# Interface edits in a minibinder against a cyclic nucleotide-binding domain-containing protein

The site on this cyclic nucleotide-binding domain-containing protein posed a problem of mixed chemistry. Its largely helical surface placed aliphatic and aromatic side chains beside polar and charged ones, so a binder had to cover nonpolar groups without burying charges unpaired.

Target sequence: MIYEQLRDYIKGRIEVSDESLNTILSYFKPLKHAKNELLVSAGQTSQHTYFVGKGCLRIYYINEEGKDVTRYIAFENQIATALVSFITKAPSAEYIQVIEKSELLYISHEDFNHLLQIVPEWLQFYCRYLERAYVNNTNRLMSFTTMDARERYQLLLKINPTIVKRLPNKIVASYINVSQETLSRLKSKV

Starting 65-residue minibinder: MSFNYMDYIILFIIAARIGMTEEELKKEFKKVKKEFKKEGLDDSELFKLIKKIYKHALSKIRKRS

Folding the sequences together gives this model.
């Protein structure tokens, strides 16, 4: 079930043997969380990477104006990590929140690094993950400097309409950096 | 740590794809190593990760020849 989801996720991204996959999966542990629980709070060091089997996680921060800004949304078959804190061991600037009742797998930083030592394919997987995360974050930052609210909403509908259809307006507004009132107008086409 | 280590990580990940030579890659790694040594972090887990990614990139470049 959830372990087969993770197996398929990894196989879809790298060339990997079944033996290596079995080893990788053996380090992941199951976790269930209710809606609205925090897996990581700002100021804490991120000690885990999460895989979503069912449900949804978001990664957000509070900006200098005190505004909630959603950086990333992870649905089923996606990974969520407070990446900077996870890599550097510095306190996180971000929160990871369970925004739907969720069934997850997680791996500790220690076990993650152990896999890097013993499974060559794991480094290849991590490199692909880092590259994709960098590109995604760069594109998001550019959208805030080069697009207005309507353009960002239209882009969101084009690239990931599930966010708009599935998630509450509060989260969608936080994701494209608009007020809920502005989002309501954008959705009504008035 | 204030220098942009993520830019170097990405550079090493894509190095073979963008046609970097072995000499160019080694030069960039020397810059990273110098910065980490300057900060007293050349034995950190972060530097060990960067070094592992660098060696992987170097291997890919050598296989192209």
């Amino acid at each position: 079930m959830i372990y087969e989801q993770l197996r398929d996720y990894i196989k879809g991204r790298i060339e990997v043997s079944d033996e290596s996959l079995n080893t990788i999966l053996s380090y992941f542990k199951p976790l269930k969380h209710a809606k609205n629980e925090l897996l990581v709070s700002a100021g804490q060091t991120s000690q885990h990477t999460y895989f979503v089997g069912k449900g949804c996680l978001r990664i957000y921060y509070i900006n200098e104006e005190g505004k909630d800004v959603t950086r990333y949304i992870a649905f089923e078959n996606q990974i969520a990590t407070a990446l900077v804190s996870f890599i550097t061991k510095a306190p996180s600037a971000e929160y990871i929140q369970v925004i739907e009742k969720s069934e997850l797998l997680y791996i500790s930083h220690e076990d993650f690094n152990h896999l890097l030592q013993i499974v060559p394919e794991w480094l290849q997987f991590y490199c692909r993950y880092l590259e994709r995360a960098y590109v995604n974050n760069t594109n998001r930052l550019m959208s805030f400097t080069t697009m207005d609210a309507r353009e960002r909403y239209q882009l969101l509908l084009k690239i990931n309409p599930t966010i708009v259809k599935r998630l509450p307006n509060k989260i969608v507004a936080s994701y494209i950096n608009v007020s809920q009132e502005t989002l309501s107008r954008l959705k009504s086409k008035v | 740590m204030s220098f942009n280590y993520m830019d170097y990580i990405i550079l090493f990940i894509i190095a073979a794809r963008i046609g970097m030579t072995e000499e160019e890659l080694k030069k960039e790694f020397k810059k990273v190593k110098k910065e980490f040594k300057k900060e007293g972090l050349d034995d950190s887990e972060l530097f060990k990760l960067i070094k592992k990614i660098y060696k992987h990139a170097l291997s890919k470049i050598r296989k192209r020849s």

All structures and effects on binding were computed rather than measured. Each variant was made from, and compared with, the current lead, initially the starting design.

## 1. R17Q, L49V and I53L

R17Q, L49V and I53L together yielded a far looser predicted binder. In the current lead, binder Arg17 formed a salt bridge with target Glu131, while Leu49 and Ile53 lay against target Tyr126 and Cys127, respectively. The variant could not be placed reliably, so lost charge pairing and altered packing remained possible causes only.

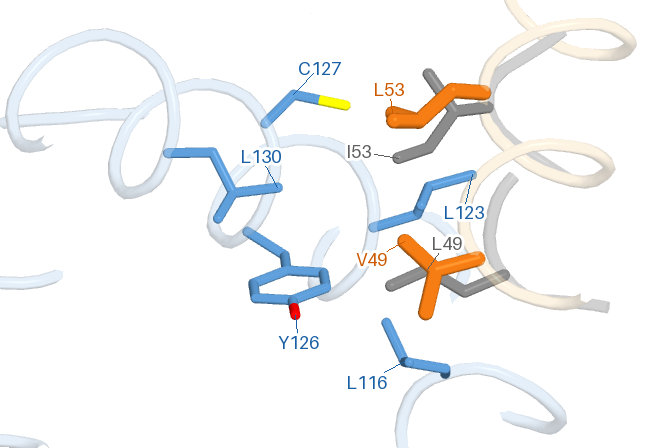
I53L and L49V near target Leu116, Leu123, Tyr126, Cys127 and Leu130, with old side chains gray, new ones orange and target residues blue. Only one of the repeated predictions is pictured each time, with dashes for its possible hydrogen bonds; only those that persist from model to model count as bonds in the text.

## 2. D7I and L46M

The D7I and L46M variant was judged strongly detrimental to modelled binding. Binder Asp7 had hydrogen-bonded to target Tyr134, and Leu46 had grazed target Ile87 and Thr88. An isoleucine side chain cannot form that bond, which may partly explain why no dependable complex emerged.

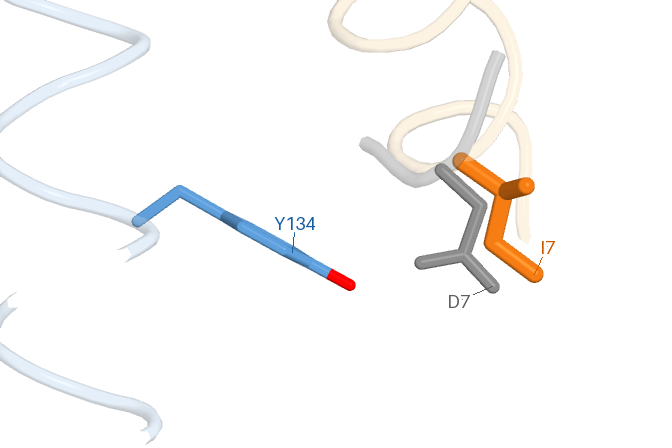
D7I beside target Tyr134, with the variant laid onto the earlier design's pose.

## 3. D7Y and L49V

For D7Y with L49V, the predicted outcome was a large loss of affinity. Tyrosine put a bulky ring where a small carboxylate had met target Tyr134, and valine shortened the side chain reaching target Tyr126. Either could have spoiled the fit, but the new contacts were uncertain.

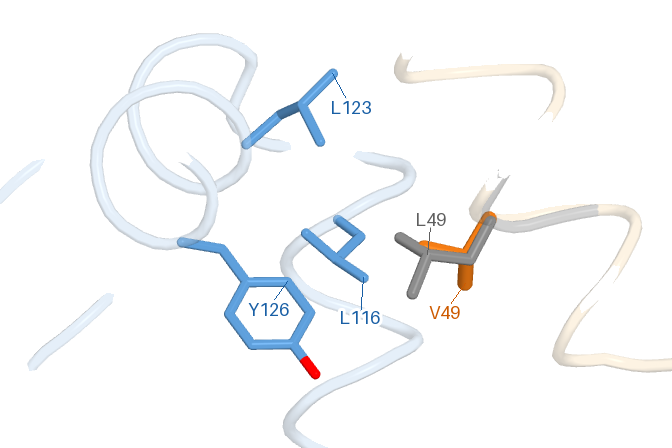
L49V superimposed on the earlier pose, near target Leu116, Leu123 and Tyr126.

## 4. I14E and L49M

I14E and L49M greatly hindered predicted binding. Binder Ile14 had lightly touched target Glu131, so a glutamate there may have introduced charge repulsion. Methionine also replaced the branched leucine against target Tyr126 with a more flexible chain. No trustworthy geometry was available to test either explanation.

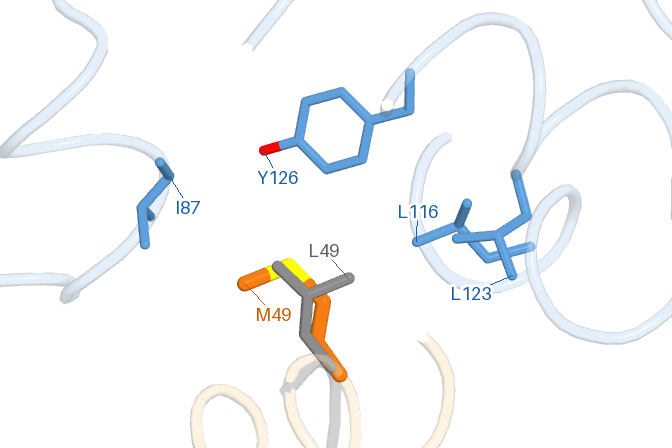
L49M overlaid on the earlier pose, with target Ile87, Leu116, Leu123 and Tyr126.

## 5. L46M and L49W

With L46M and L49W, computed binding went down sharply. Both edits kept the binder's third helix hydrophobic, yet its placement became unclear. Tryptophan may have been too large for the space beside target Tyr126, although the change near target Ile87 and Thr88 could also have contributed.

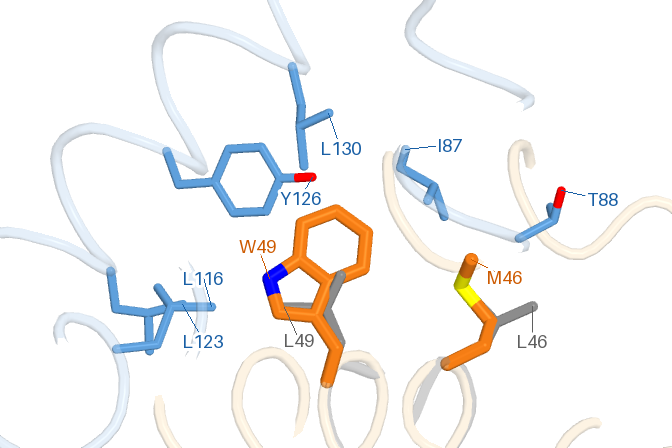
L49W and L46M laid onto the earlier pose, among target Ile87, Thr88, Leu116, Leu123, Tyr126 and Leu130.

## 6. I13V, L49I and H56F

I13V, L49I and H56F produced a much weaker binder in the prediction. Binder Ile13 had rested against target Cys127 and Glu131, Leu49 against Tyr126, and His56 against Leu123. These fairly conservative edits left no well-defined complex, suggesting that side-chain shape mattered as well as hydrophobicity.

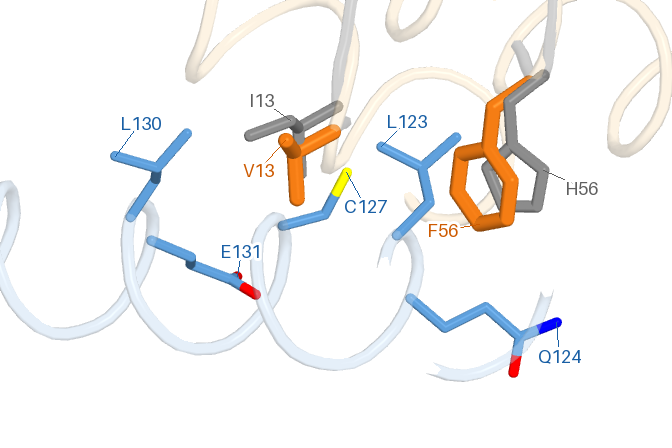
I13V and H56F with target Leu123, Gln124, Cys127, Leu130 and Glu131.

## 7. R17F, E45F and L46S

The computed verdict on R17F, E45F and L46S was strongly unfavorable. The phenylalanines could preserve neither the salt bridge to target Glu131 nor binder Glu45's hydrogen bond to target Asn113. Serine also withdrew nonpolar surface near target Ile87. Any of these changes might explain why the binder's position was unresolved.

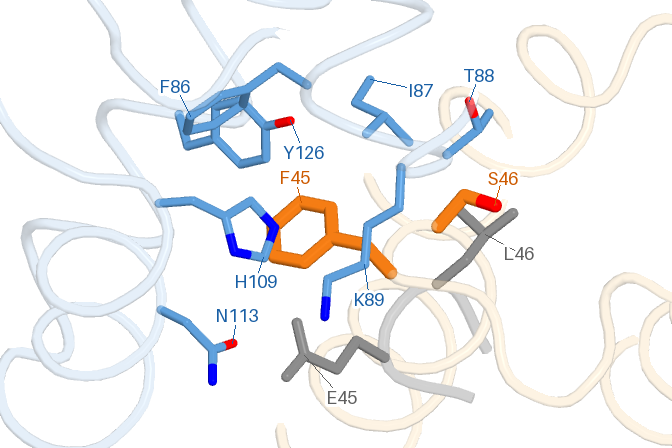
E45F and L46S with target Phe86, Ile87, Thr88, Lys89, His109, Asn113 and Tyr126.

## 8. Y5F and K34E

Y5F with K34E gave a predicted gain of affinity, and the variant became the current lead. Binder Tyr5 had contacted target Ile87 and Thr88, whereas Phe5, lacking the hydroxyl, leaned on Thr88. Binder Met6 gained packing against target Tyr134, and binder Glu45 exchanged its hydrogen bond to Asn113 for contact with target Lys89.

Position 34, on the binder's second helix, had no persistent target contact before or after. The gain could have reflected resettled packing or an indirect effect of the charge reversal, since neither edit was tested alone.

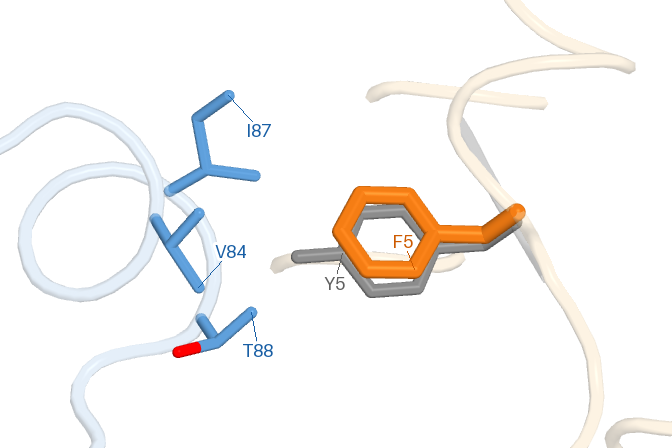
Y5F beside target Val84, Ile87 and Thr88.

## 9. F5S, M6Y and L46F

F5S, M6Y and L46F severely hindered modelled binding. Serine removed the ring that had met target Thr88, while bulky aromatics replaced binder Met6 at target Tyr134 and Leu46 near target Ile87. A gap or crowding was plausible, but no credible arrangement emerged to show either.

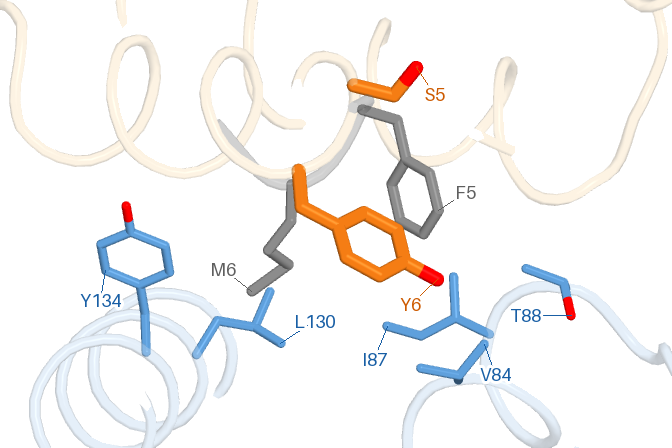
M6Y and F5S with target Val84, Ile87, Thr88, Leu130 and Tyr134.

## 10. F5I and E45A

With F5I and E45A, predicted binding fell steeply. Isoleucine may have been a poor substitute for the flat ring against target Thr88, and alanine lacked the reach and charge of the glutamate beside target Lys89. The variant's own contacts could not be established.

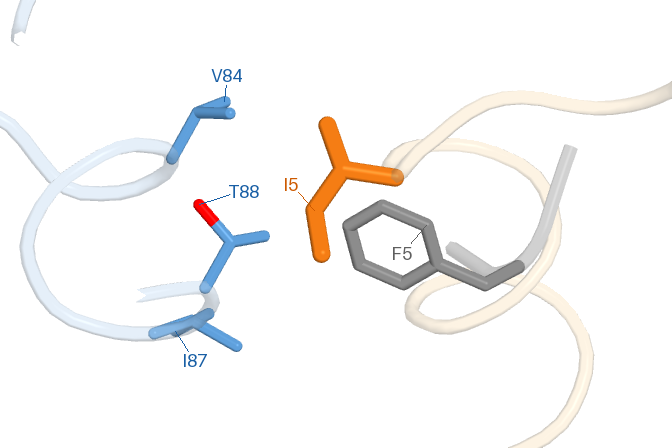
F5I superimposed on the earlier pose, near target Val84, Ile87 and Thr88.

## 11. F5Y and I13A

F5Y and I13A yielded a binder expected to be far looser. In the current lead, binder Ile13 packed against target Cys127 and Leu130, a surface alanine would struggle to cover. The starting design had accommodated Tyr5, making I13A the likelier cause of the uncertain placement, although it was not isolated.

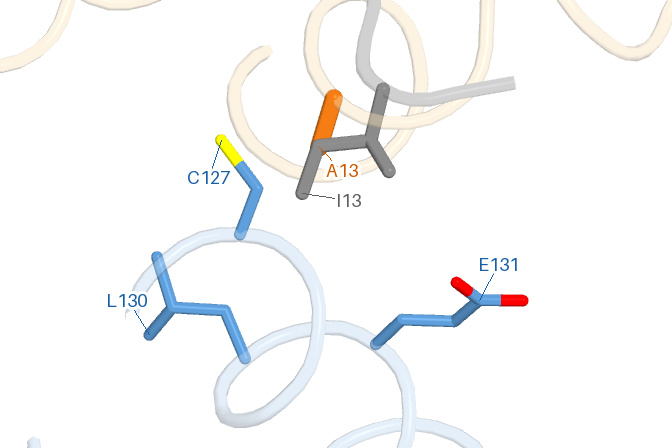
I13A beside target Cys127, Leu130 and Glu131.

## 12. R17L and L49M

The R17L and L49M variant was computed to be highly detrimental. Leucine could not pair with the charge of target Glu131, and methionine again altered the side chain facing target Tyr126. The complex was too poorly defined to apportion the loss.

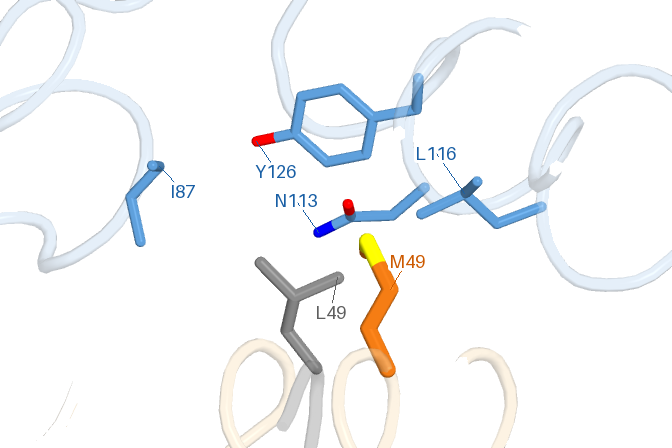
L49M overlaid on the earlier pose, with target Ile87, Asn113, Leu116 and Tyr126.

## 13. R17F and K52E

For R17F with K52E, the prediction was a large loss of affinity. Target Glu131 again lost its partner. Binder Lys52 had lain against target Leu116 and Leu123, presumably through its hydrocarbon stem, and glutamate may have brought charge too near those leucines. No reliable binding mode was found.

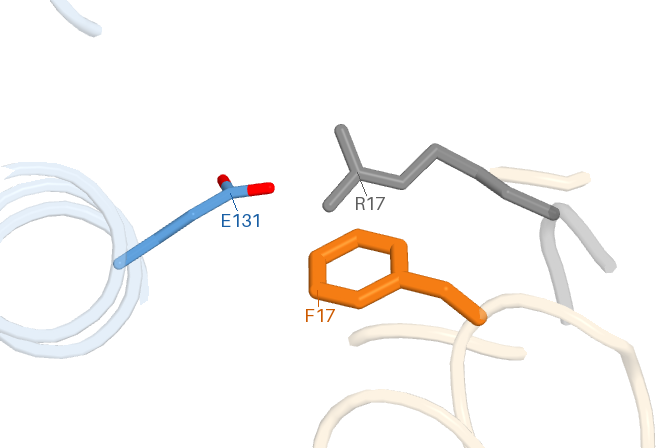
R17F laid onto the earlier pose, beside target Glu131.

## 14. M6V, L46S and L49D

M6V, L46S and L49D greatly impaired predicted binding. Valine shortened the side chain at target Tyr134, while serine and aspartate replaced leucines facing target Ile87 and Tyr126. Burying an unpaired carboxylate is generally costly, although the variant's doubtful placement left that explanation an inference.

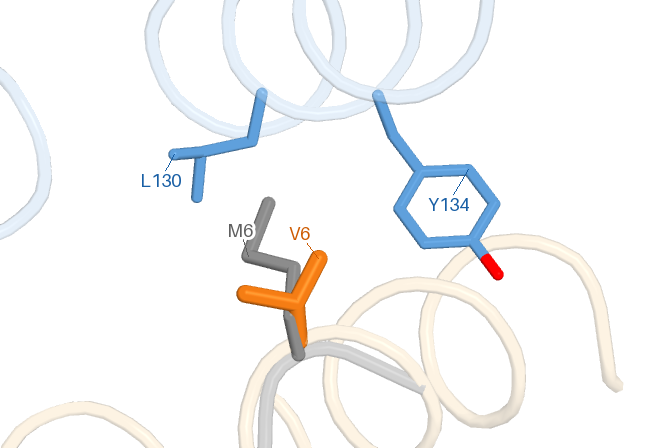
M6V superimposed on the earlier pose, near target Leu130 and Tyr134.

## 15. I10V and K52M

With I10V and K52M, computed binding went up, and both edits were carried forward. Binder Val10 retained the contact with target Tyr134 but lost the one Ile10 had made with Glu131. Binder Met52 met target Leu116 and Leu123, as lysine had. An uncharged chain of similar length plausibly suited those leucines better, though I10V may have contributed.

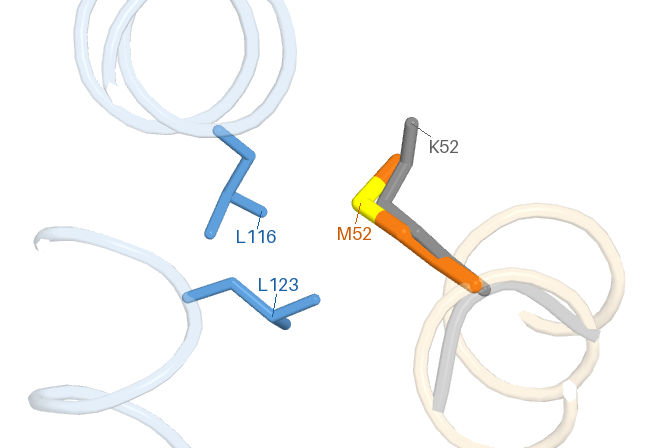
K52M against target Leu116 and Leu123.

## 16. E45D, H56Y and K60Q

E45D, H56Y and K60Q yielded a tighter predicted binder, and all were retained. Binder Glu45 had by then only brushed target Asn113, whereas the shorter Asp45 packed against target Lys89 and His109 and formed a salt bridge with Lys89. Binder Tyr56 kept histidine's contact with target Leu123, and position 60 made no lasting contact in either form. The new charge pair offered a plausible explanation, but the edits were not separated.

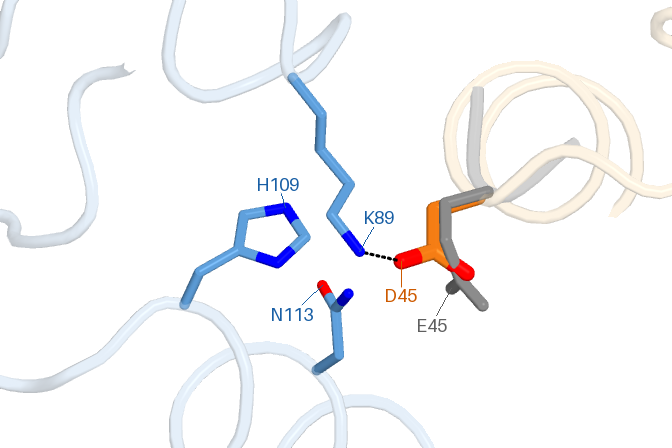
E45D with target Lys89, His109 and Asn113.

## Final design and the target's preferences

The best design carried Y5F, I10V, K34E, E45D, K52M, H56Y and K60Q. It was predicted to bind far better than the start, through a confidently modelled interface.

Final sequence: MSFNFMDYIVLFIIAARIGMTEEELKKEFKKVKEEFKKEGLDDSDLFKLIKMIYKYALSQIRKRS

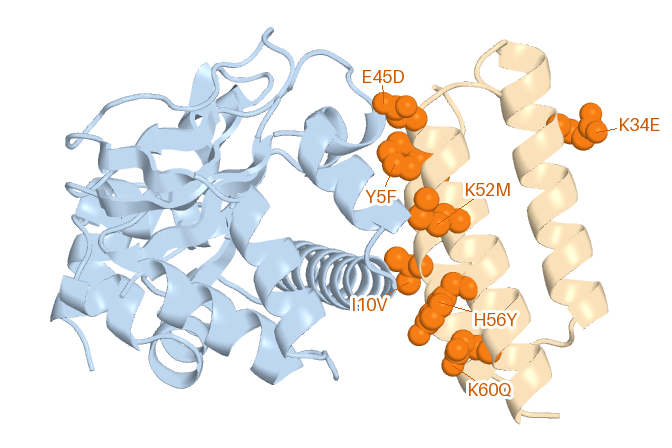
The whole final complex, with the target pale blue, the binder pale orange and side chains differing from the start as orange spheres.

The predictions favored a largely nonpolar face on the binder's first and third helices. On the first, aromatic Phe5 covered target Ile87 and Thr88, Met6 and Val10 met target Tyr134, and branched Ile13 met target Cys127 and Glu131. On the third, aliphatic Leu46, Leu49 and Ile53 met target Ile87, Tyr126 and Cys127, respectively. Uncharged Met52 covered target Leu116 and Leu123, with aromatic Tyr56 also on Leu123. Polar partners completed the interface: binder Asp7 for target Tyr134, cationic Arg17 for Glu131, and short, anionic Asp45 for Lys89.

The predictions disfavored every variant that replaced binder Asp7, Arg17, Leu46 or Leu49, shortened Ile13, or removed the ring at position 5, even when one hydrophobic residue replaced another. Because edits always came in combination, these were patterns to avoid rather than proven requirements of single positions.